A minibinder against an ABM domain-containing protein

The starting design is a 69-residue minibinder whose three helices meet a mostly helical surface of its target, an ABM domain-containing protein.

Target sequence: MSFFVRARFEVPPRRRAEFEQLALALREQARDEPGTLTYRWFSAGQGSYTVIEQYTDPAAGVAHNQRAAALLERVAGCAELMAAEIYGSVDDRLRSWAAAQPQVTVLPEVPQD

Starting binder: KYYTPKQSQKRIKEKAVENGYKASNFALSFYATVGIHEFMQKKGSKEISEKDFNRVFDEALEEYREAVK

Binder helix 1 lies by target Ser96 and Ala100. Helix 2 runs across target Val62, Asn65, Gln66, Arg93, Leu94 and Trp97, and helix 3 reaches target Ala69, Ala70 and Glu73. All structures and binding effects described here are computed, and none has been measured.

Each step mutates the reference, the best design so far, and is compared with it. Residues belong to the binder unless marked as the target's.

The first step is p.Ser29Trp/p.Ala67Leu. Ser29, in helix 2, hydrogen-bonds to target Trp97, while Ala67, in helix 3, grazes target Gln66, Ala69 and Ala70. The pair is predicted to be strongly deleterious. No reliable placement of the binder emerges, so contacts cannot be read, though either larger side chain might crowd the interface.

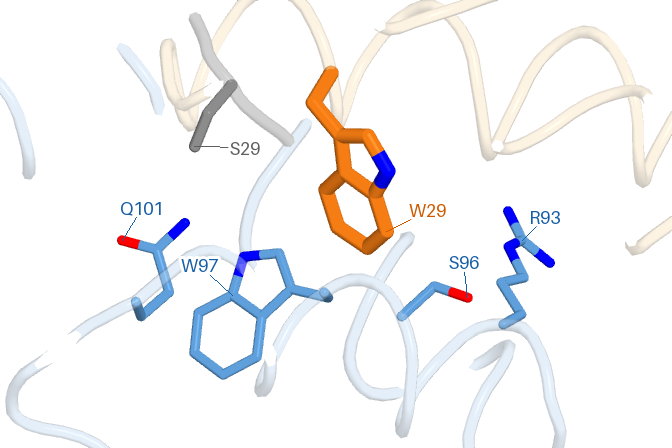
The p.Ser29Trp site, with the old side chain in gray, the new one in orange, and target Arg93, Ser96, Trp97 and Gln101 in blue. Each close-up shows one of several predicted models, with close polar atoms joined by dashes; a bond that most other predictions lack is treated as absent in the text.

Next, p.His37Val replaces a helix 2 histidine that rests against target Arg93. The variant is predicted to bind far better and becomes the reference. Val37 touches both target Asp92 and Arg93, and Gln9 gains a hydrogen bond to target Ser96. A compact nonpolar group probably fits the carbon portions of these charged residues better than an imidazole ring does.

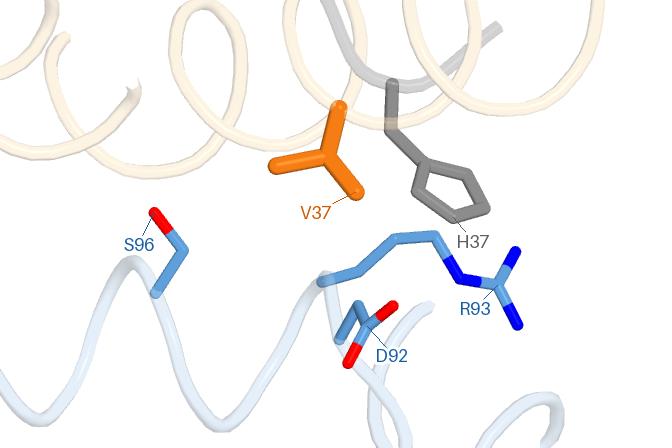
Mutation p.His37Val beside target Asp92, Arg93 and Ser96.

In p.Pro5Glu/p.Tyr31Phe, the helix 1 proline has no lasting target contact, and the helix 2 tyrosine lies against target Gln66, hydrogen-bonding to its backbone. The combination is predicted to be beneficial, and both mutations are carried forward. Glu5 forms a salt bridge with target Arg95 and a hydrogen bond with target Ser96, while Phe31 trades the hydrogen bond for added packing against target Ala69. Either change could account for the gain.

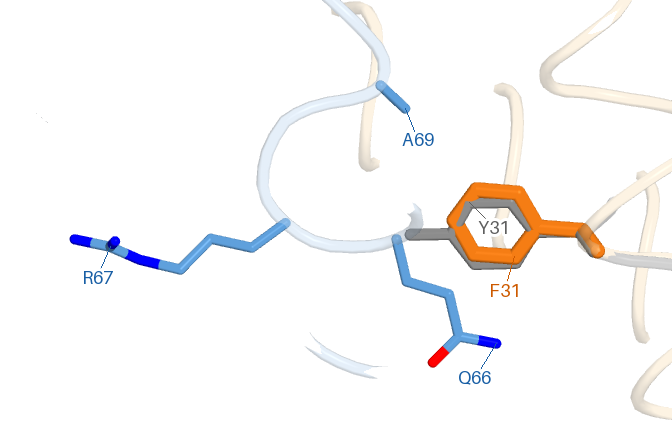
Mutation p.Tyr31Phe with target Gln66, Arg67 and Ala69.

Step p.Phe30His/p.Val37Thr makes helix 2 more polar. Phe30 sits among target Val62, Asn65, Gln66, Leu94 and Trp97, and Val37 against target Asp92 and Arg93. The change is predicted to destabilize the complex greatly. His30 hydrogen-bonds to target Asn65 but loses target Gln66 and Leu94, while Thr37 keeps the same neighbors. Stripping water from the new polar groups may cost more than the bond repays.

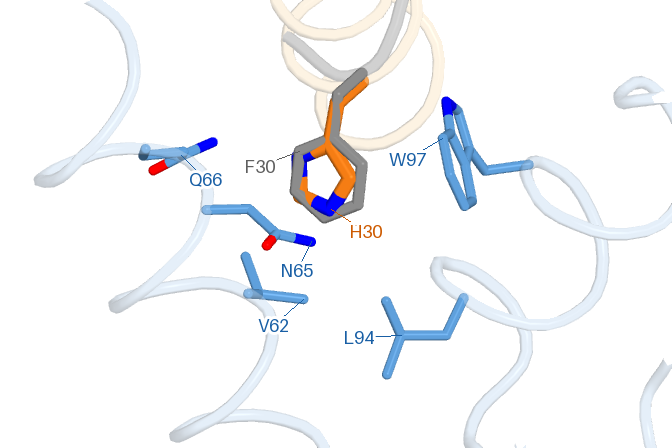
Mutation p.Phe30His among target Val62, Asn65, Gln66, Leu94 and Trp97.

With p.Thr33Met, a longer side chain replaces the helix 2 threonine that meets target Ser96 and Trp97. Binding is predicted to be far worse. Met33 touches the same residues, so the contacts do not explain the loss, although the space may simply be too small for methionine.

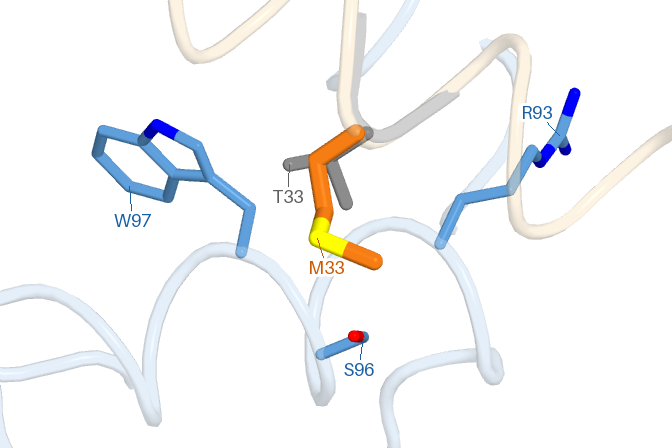
Mutation p.Thr33Met near target Arg93, Ser96 and Trp97.

One position along, p.Val34Ser alters a residue lying against target Val62 and Arg93. It is predicted to be highly deleterious. Ser34 keeps target Arg93 but no longer reaches target Val62, suggesting that a small polar group cannot replace valine's hydrophobic packing.

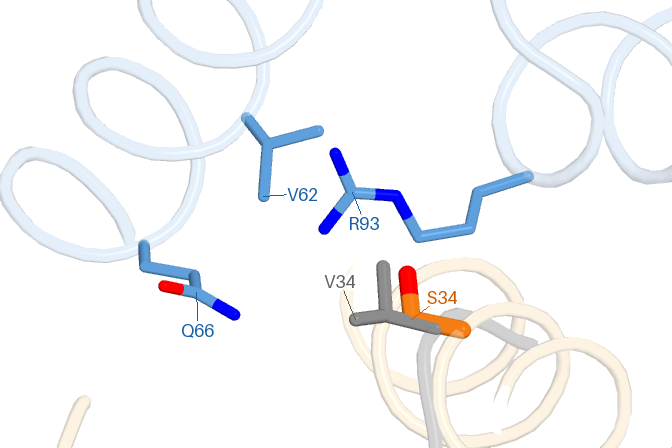
Target Val62, Gln66 and Arg93 around p.Val34Ser.

The pair p.Ser29Met/p.Thr33Val removes the hydroxyls of Ser29, which hydrogen-bonds to target Trp97, and Thr33, which rests on target Ser96 and Trp97. This variant is predicted to bind much worse. Met29 touches the tryptophan without a hydrogen bond, Val33 keeps the threonine's partners, and Phe26 swaps packing on target Trp97 for a backbone hydrogen bond. A disturbed fit around the tryptophan is plausible, with neither mutation isolated.

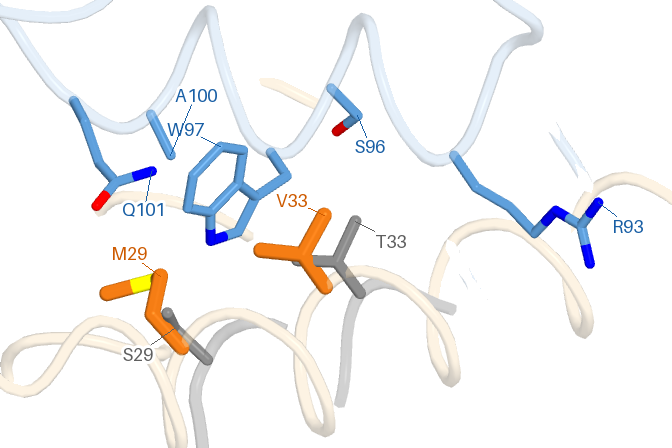
Mutations p.Ser29Met/p.Thr33Val with target Ser96, Trp97, Ala100 and Gln101.

In p.Gln9Met/p.Phe30Pro, the helix 1 glutamine hydrogen-bonds to target Ser96 and touches target Ala100, while the phenylalanine spans the patch around target Val62 and Leu94. A large destabilization is predicted. Met9 loses the hydrogen bonds, Pro30 retains only target Asn65 and Trp97, and the Glu5 salt bridge disappears. Proline, lacking a backbone amide hydrogen, may also distort helix 2.

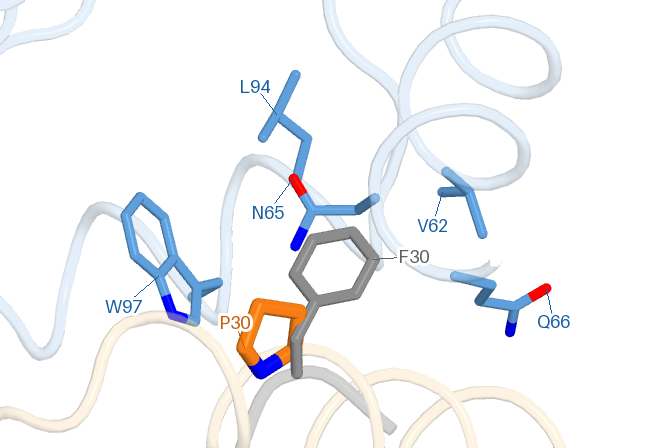
Mutation p.Phe30Pro facing target Val62, Asn65, Gln66, Leu94 and Trp97.

The single mutation p.Phe30Ile puts a branched aliphatic group in place of the ring on that same patch. It is predicted to bind worse. Ile30 contacts only target Trp97, so hydrophobicity alone seems insufficient without the reach and flat shape of the ring.

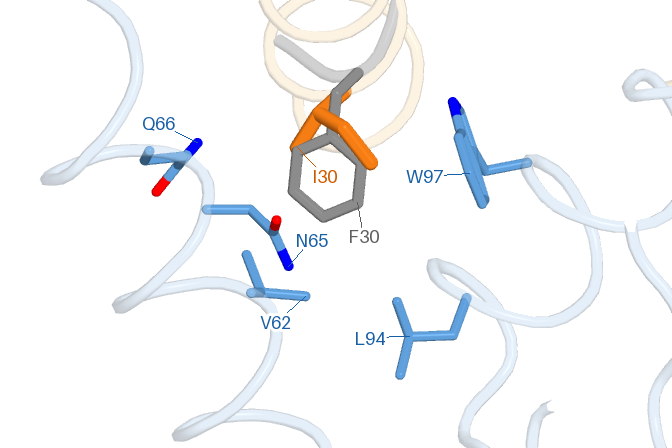
Target Val62, Asn65, Gln66, Leu94 and Trp97 around p.Phe30Ile.

Step p.Thr33Val/p.Val68Asn changes the threonine against target Ser96 and Trp97 and the helix 3 valine against target Ala69 and Ala70. The result is predicted to be strongly deleterious. Val33 keeps its neighbors, Asn68 retains only target Ala70, and Lys13 and Ser29 lose their hydrogen bonds to the target. An amide may suit the alanine surface poorly, or the threonine hydroxyl may matter.

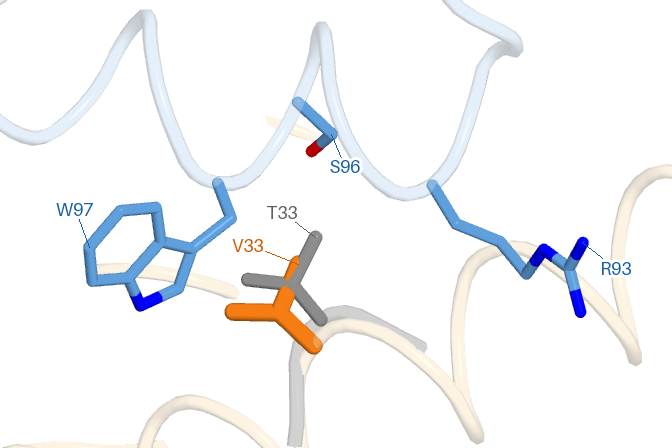
Mutation p.Thr33Val beside target Arg93, Ser96 and Trp97.

Next comes p.Glu5Gln/p.Tyr64Asn. Glu5 engages target Arg95 and Ser96, and Tyr64, in helix 3, both packs against and hydrogen-bonds to target Glu73. The design is predicted to bind far worse. The binder shifts, bringing Gln5 to target Ala100 and Asn64 into a hydrogen bond with target Gln66, while Gln9 and Lys13 lose their hydrogen bonds. One or both original residues probably help position the binder.

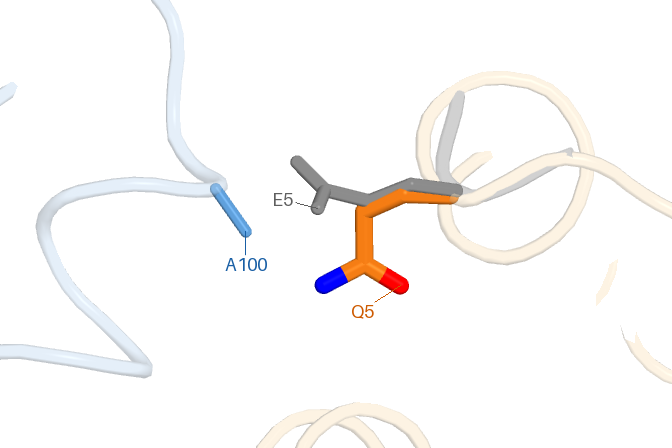
Mutation p.Glu5Gln near target Ala100, with the old binder superimposed on the new pose.

With p.Gln41Arg/p.Ala67Arg, positive charge enters at the margins, where Gln41 of helix 2 brushes target Asp92 and Ala67 skims target Gln66, Ala69 and Ala70. The step is predicted to be deleterious. Arg41 gains a salt bridge with target Asp92, but binder Arg67 comes near the target's own Arg67, and repulsion there may outweigh the new bridge.

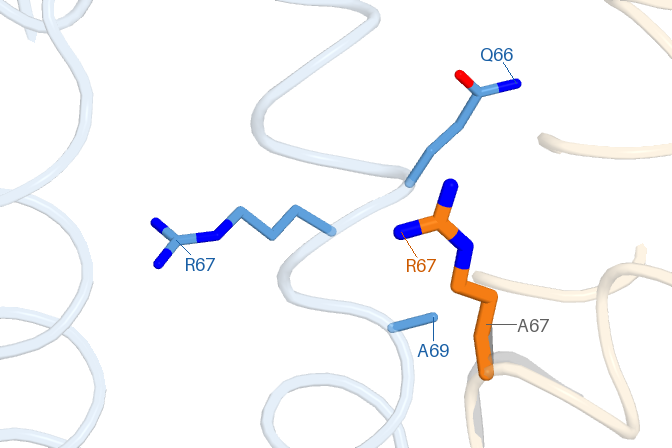
Binder mutation p.Ala67Arg with target Gln66, Arg67 and Ala69.

In p.Glu5Val/p.Phe31Arg, the glutamate pairs with target Arg95 and Ser96, and the phenylalanine covers target Gln66 and Ala69. These mutations are predicted to destabilize the complex severely. Val5 only grazes target Ser96, and Arg31 scarcely reaches target Ala69. The lost salt bridge and lost ring packing are both plausible causes.

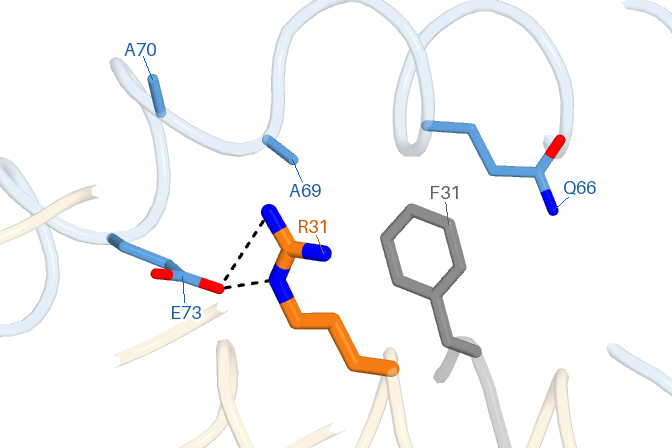
Mutation p.Phe31Arg near target Gln66, Ala69, Ala70 and Glu73.

Step p.Phe26Tyr/p.Ala27Val enlarges adjacent helix 2 residues. In the reference, Phe26 lies against target Leu72 and Trp97, and Ala27 makes faint contact with target Ala69 and Glu73. The variant is predicted to bind better and becomes the reference. Tyr26 meets target Ala76, Leu81 and Trp97, its backbone hydrogen-bonding to that tryptophan. Val27 settles against target Ala69 and Leu72, and Ser29 adds a hydrogen bond to target Gln101. Together they probably cover this nonpolar surface more fully.

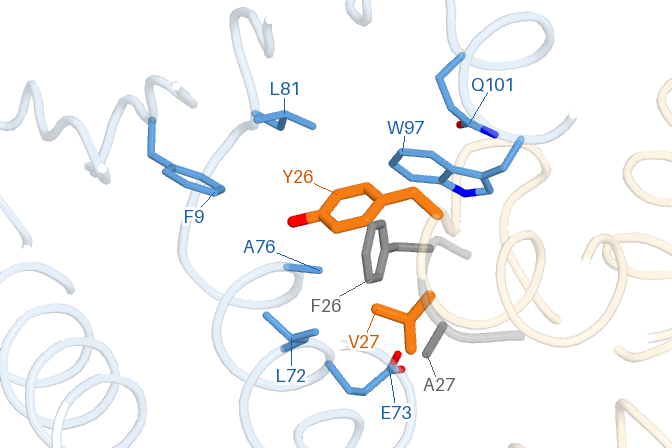
Mutations p.Phe26Tyr/p.Ala27Val with target Leu72, Ala76, Leu81, Trp97 and Gln101.

The pair p.Phe30Ser/p.Val34Pro replaces the ring now touching target Val62, Asn65, Leu94 and Trp97, and the valine against target Arg93. Predicted binding is far worse. Ser30 offers only a backbone hydrogen bond to target Gln66, while Pro34 touches target Val62 and Arg93. Losing the ring likely leaves a gap, and proline may strain the helix.

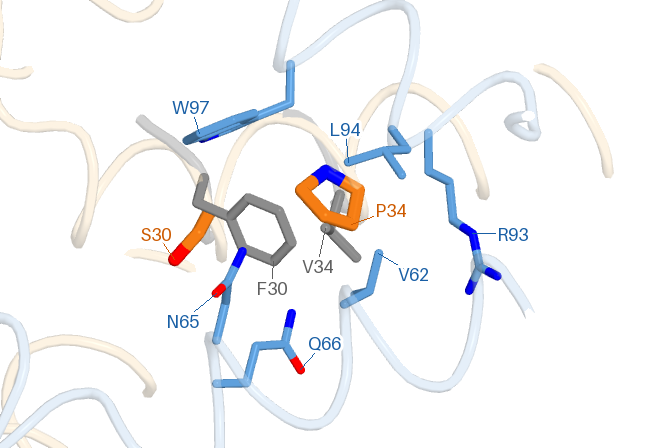
Mutations p.Phe30Ser/p.Val34Pro among target Val62, Gln66, Arg93, Leu94 and Trp97.

Both charges are conserved in p.Lys15Arg/p.Glu38Asp. Lys15, in helix 1, has no persistent target contact, whereas Glu38, in helix 2, lies along target Arg93 and forms a salt bridge with it. The step is predicted to be neutral, and the reference stands. Arg15 stays out of contact, Asp38 keeps the bridge without the packing, and Gln41 gains a hydrogen bond to target Asp92. Charge may matter more than length at position 38.

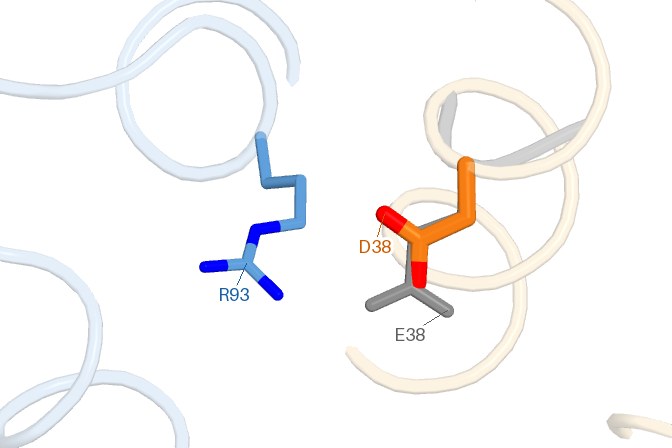
Mutation p.Glu38Asp beside target Arg93.

Mutation p.Met40Phe alters a helix 2 residue with no regular partner on the target. It is predicted to leave binding about the same and is not kept. Phe40 also stays off the interface, which probably explains the tolerance, although Ser29 loses its hydrogen bond to target Trp97.

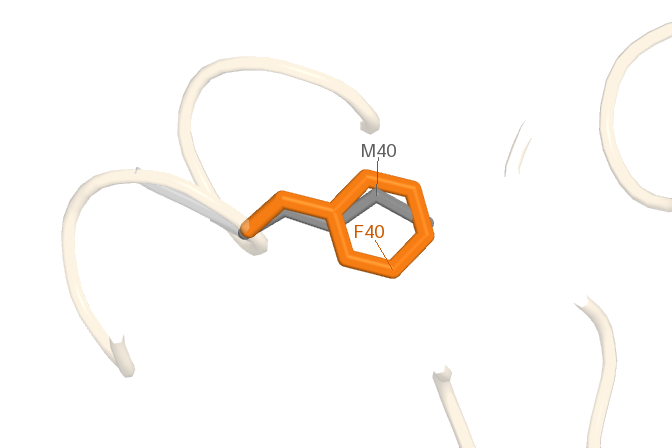
Mutation p.Met40Phe, with no target residue near enough to draw.

In p.Val27Ala/p.Phe30Ile, the valine contacts target Ala69 and Leu72, and the phenylalanine target Val62, Asn65, Leu94 and Trp97. The combination is predicted to be strongly deleterious. Ala27 keeps only target Ala69, Ile30 only target Trp97, and Tyr26 leaves target Ala76 and Leu81 for target Asn65 and Leu72. The penalty exceeds that of p.Phe30Ile alone, hinting that Val27 contributes, though the references differ.

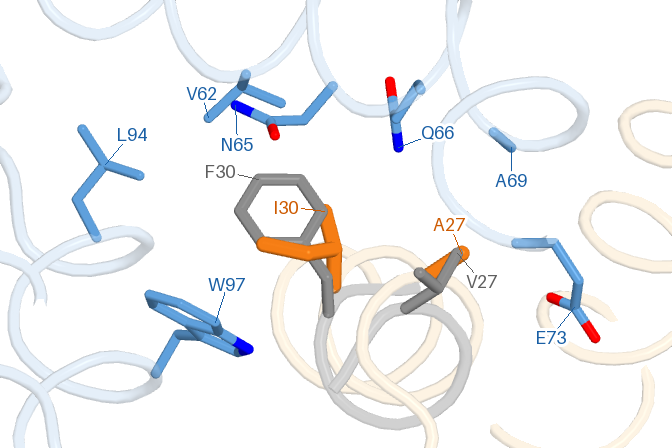
Mutations p.Val27Ala/p.Phe30Ile with target Val62, Asn65, Ala69, Leu94 and Trp97.

Step p.Glu38Val/p.Tyr64Lys changes the glutamate bridged to target Arg93 and the tyrosine that leans on and hydrogen-bonds to target Glu73. The variant is predicted to bind far worse. Val38 hardly reaches the arginine, while Lys64 forms a salt bridge with target Glu73. The new charge pair apparently cannot make up for the lost bridge, the lost ring, or both.

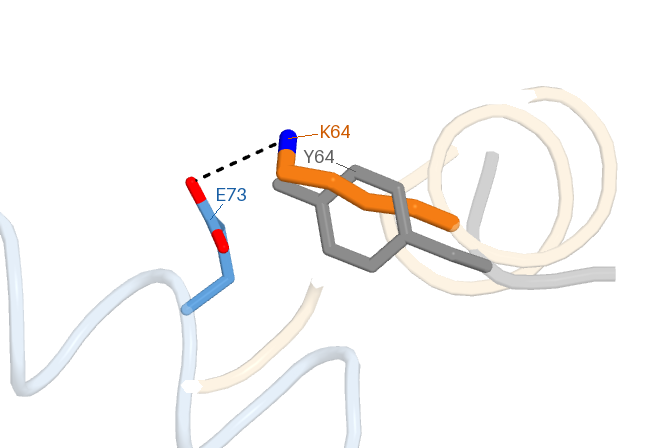
Mutation p.Tyr64Lys beside target Glu73.

The best design overall carries p.Pro5Glu/p.Phe26Tyr/p.Ala27Val/p.Tyr31Phe/p.His37Val and is predicted to bind far better than the start, with a confidently modelled interface.

Final binder: KYYTEKQSQKRIKEKAVENGYKASNYVLSFFATVGIVEFMQKKGSKEISEKDFNRVFDEALEEYREAVK

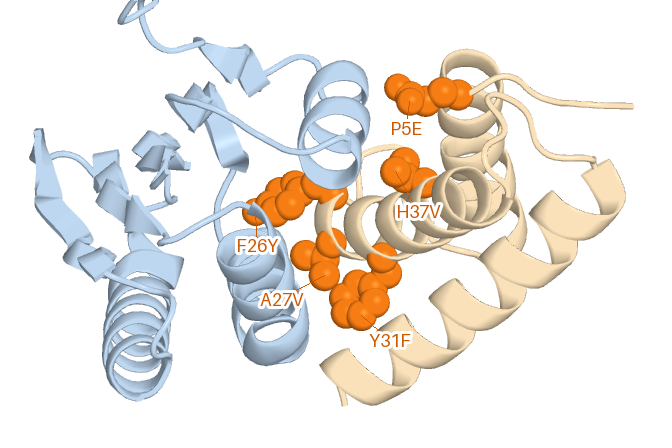
The final complex, with the target in pale blue, the binder in pale orange, and side chains that differ from the start as orange spheres.

The predictions favor a closely fitted, largely nonpolar face on helix 2. The clearest preferences, each isolated by a single mutation, are phenylalanine at 30, reaching target Val62, Leu94 and Trp97, threonine over methionine at 33, and valine at 34 and 37 beside target Arg93. Paired mutations support Tyr26 with Val27 over target Ala69, Leu72, Ala76 and Leu81, and Phe31 against target Gln66 and Ala69. They also suggest keeping position 29 small next to target Trp97.

Around this face, the favored design matches polar partners: Glu5 with target Arg95, Gln9 with target Ser96, Lys13 with the backbone of target Ala100, an acid at 38 with target Arg93, and Tyr64 with target Glu73. Val68 adds nonpolar cover for target Ala69 and Ala70. The separate contributions of these residues remain untested.

The predictions argue against smaller or polar replacements for Phe30, bulky groups at 29 and 33, and, less directly, proline within helix 2 or positive charge near target Arg67. Throughout, an added hydrogen bond or salt bridge is no guarantee of better predicted binding, especially when packing is lost in exchange.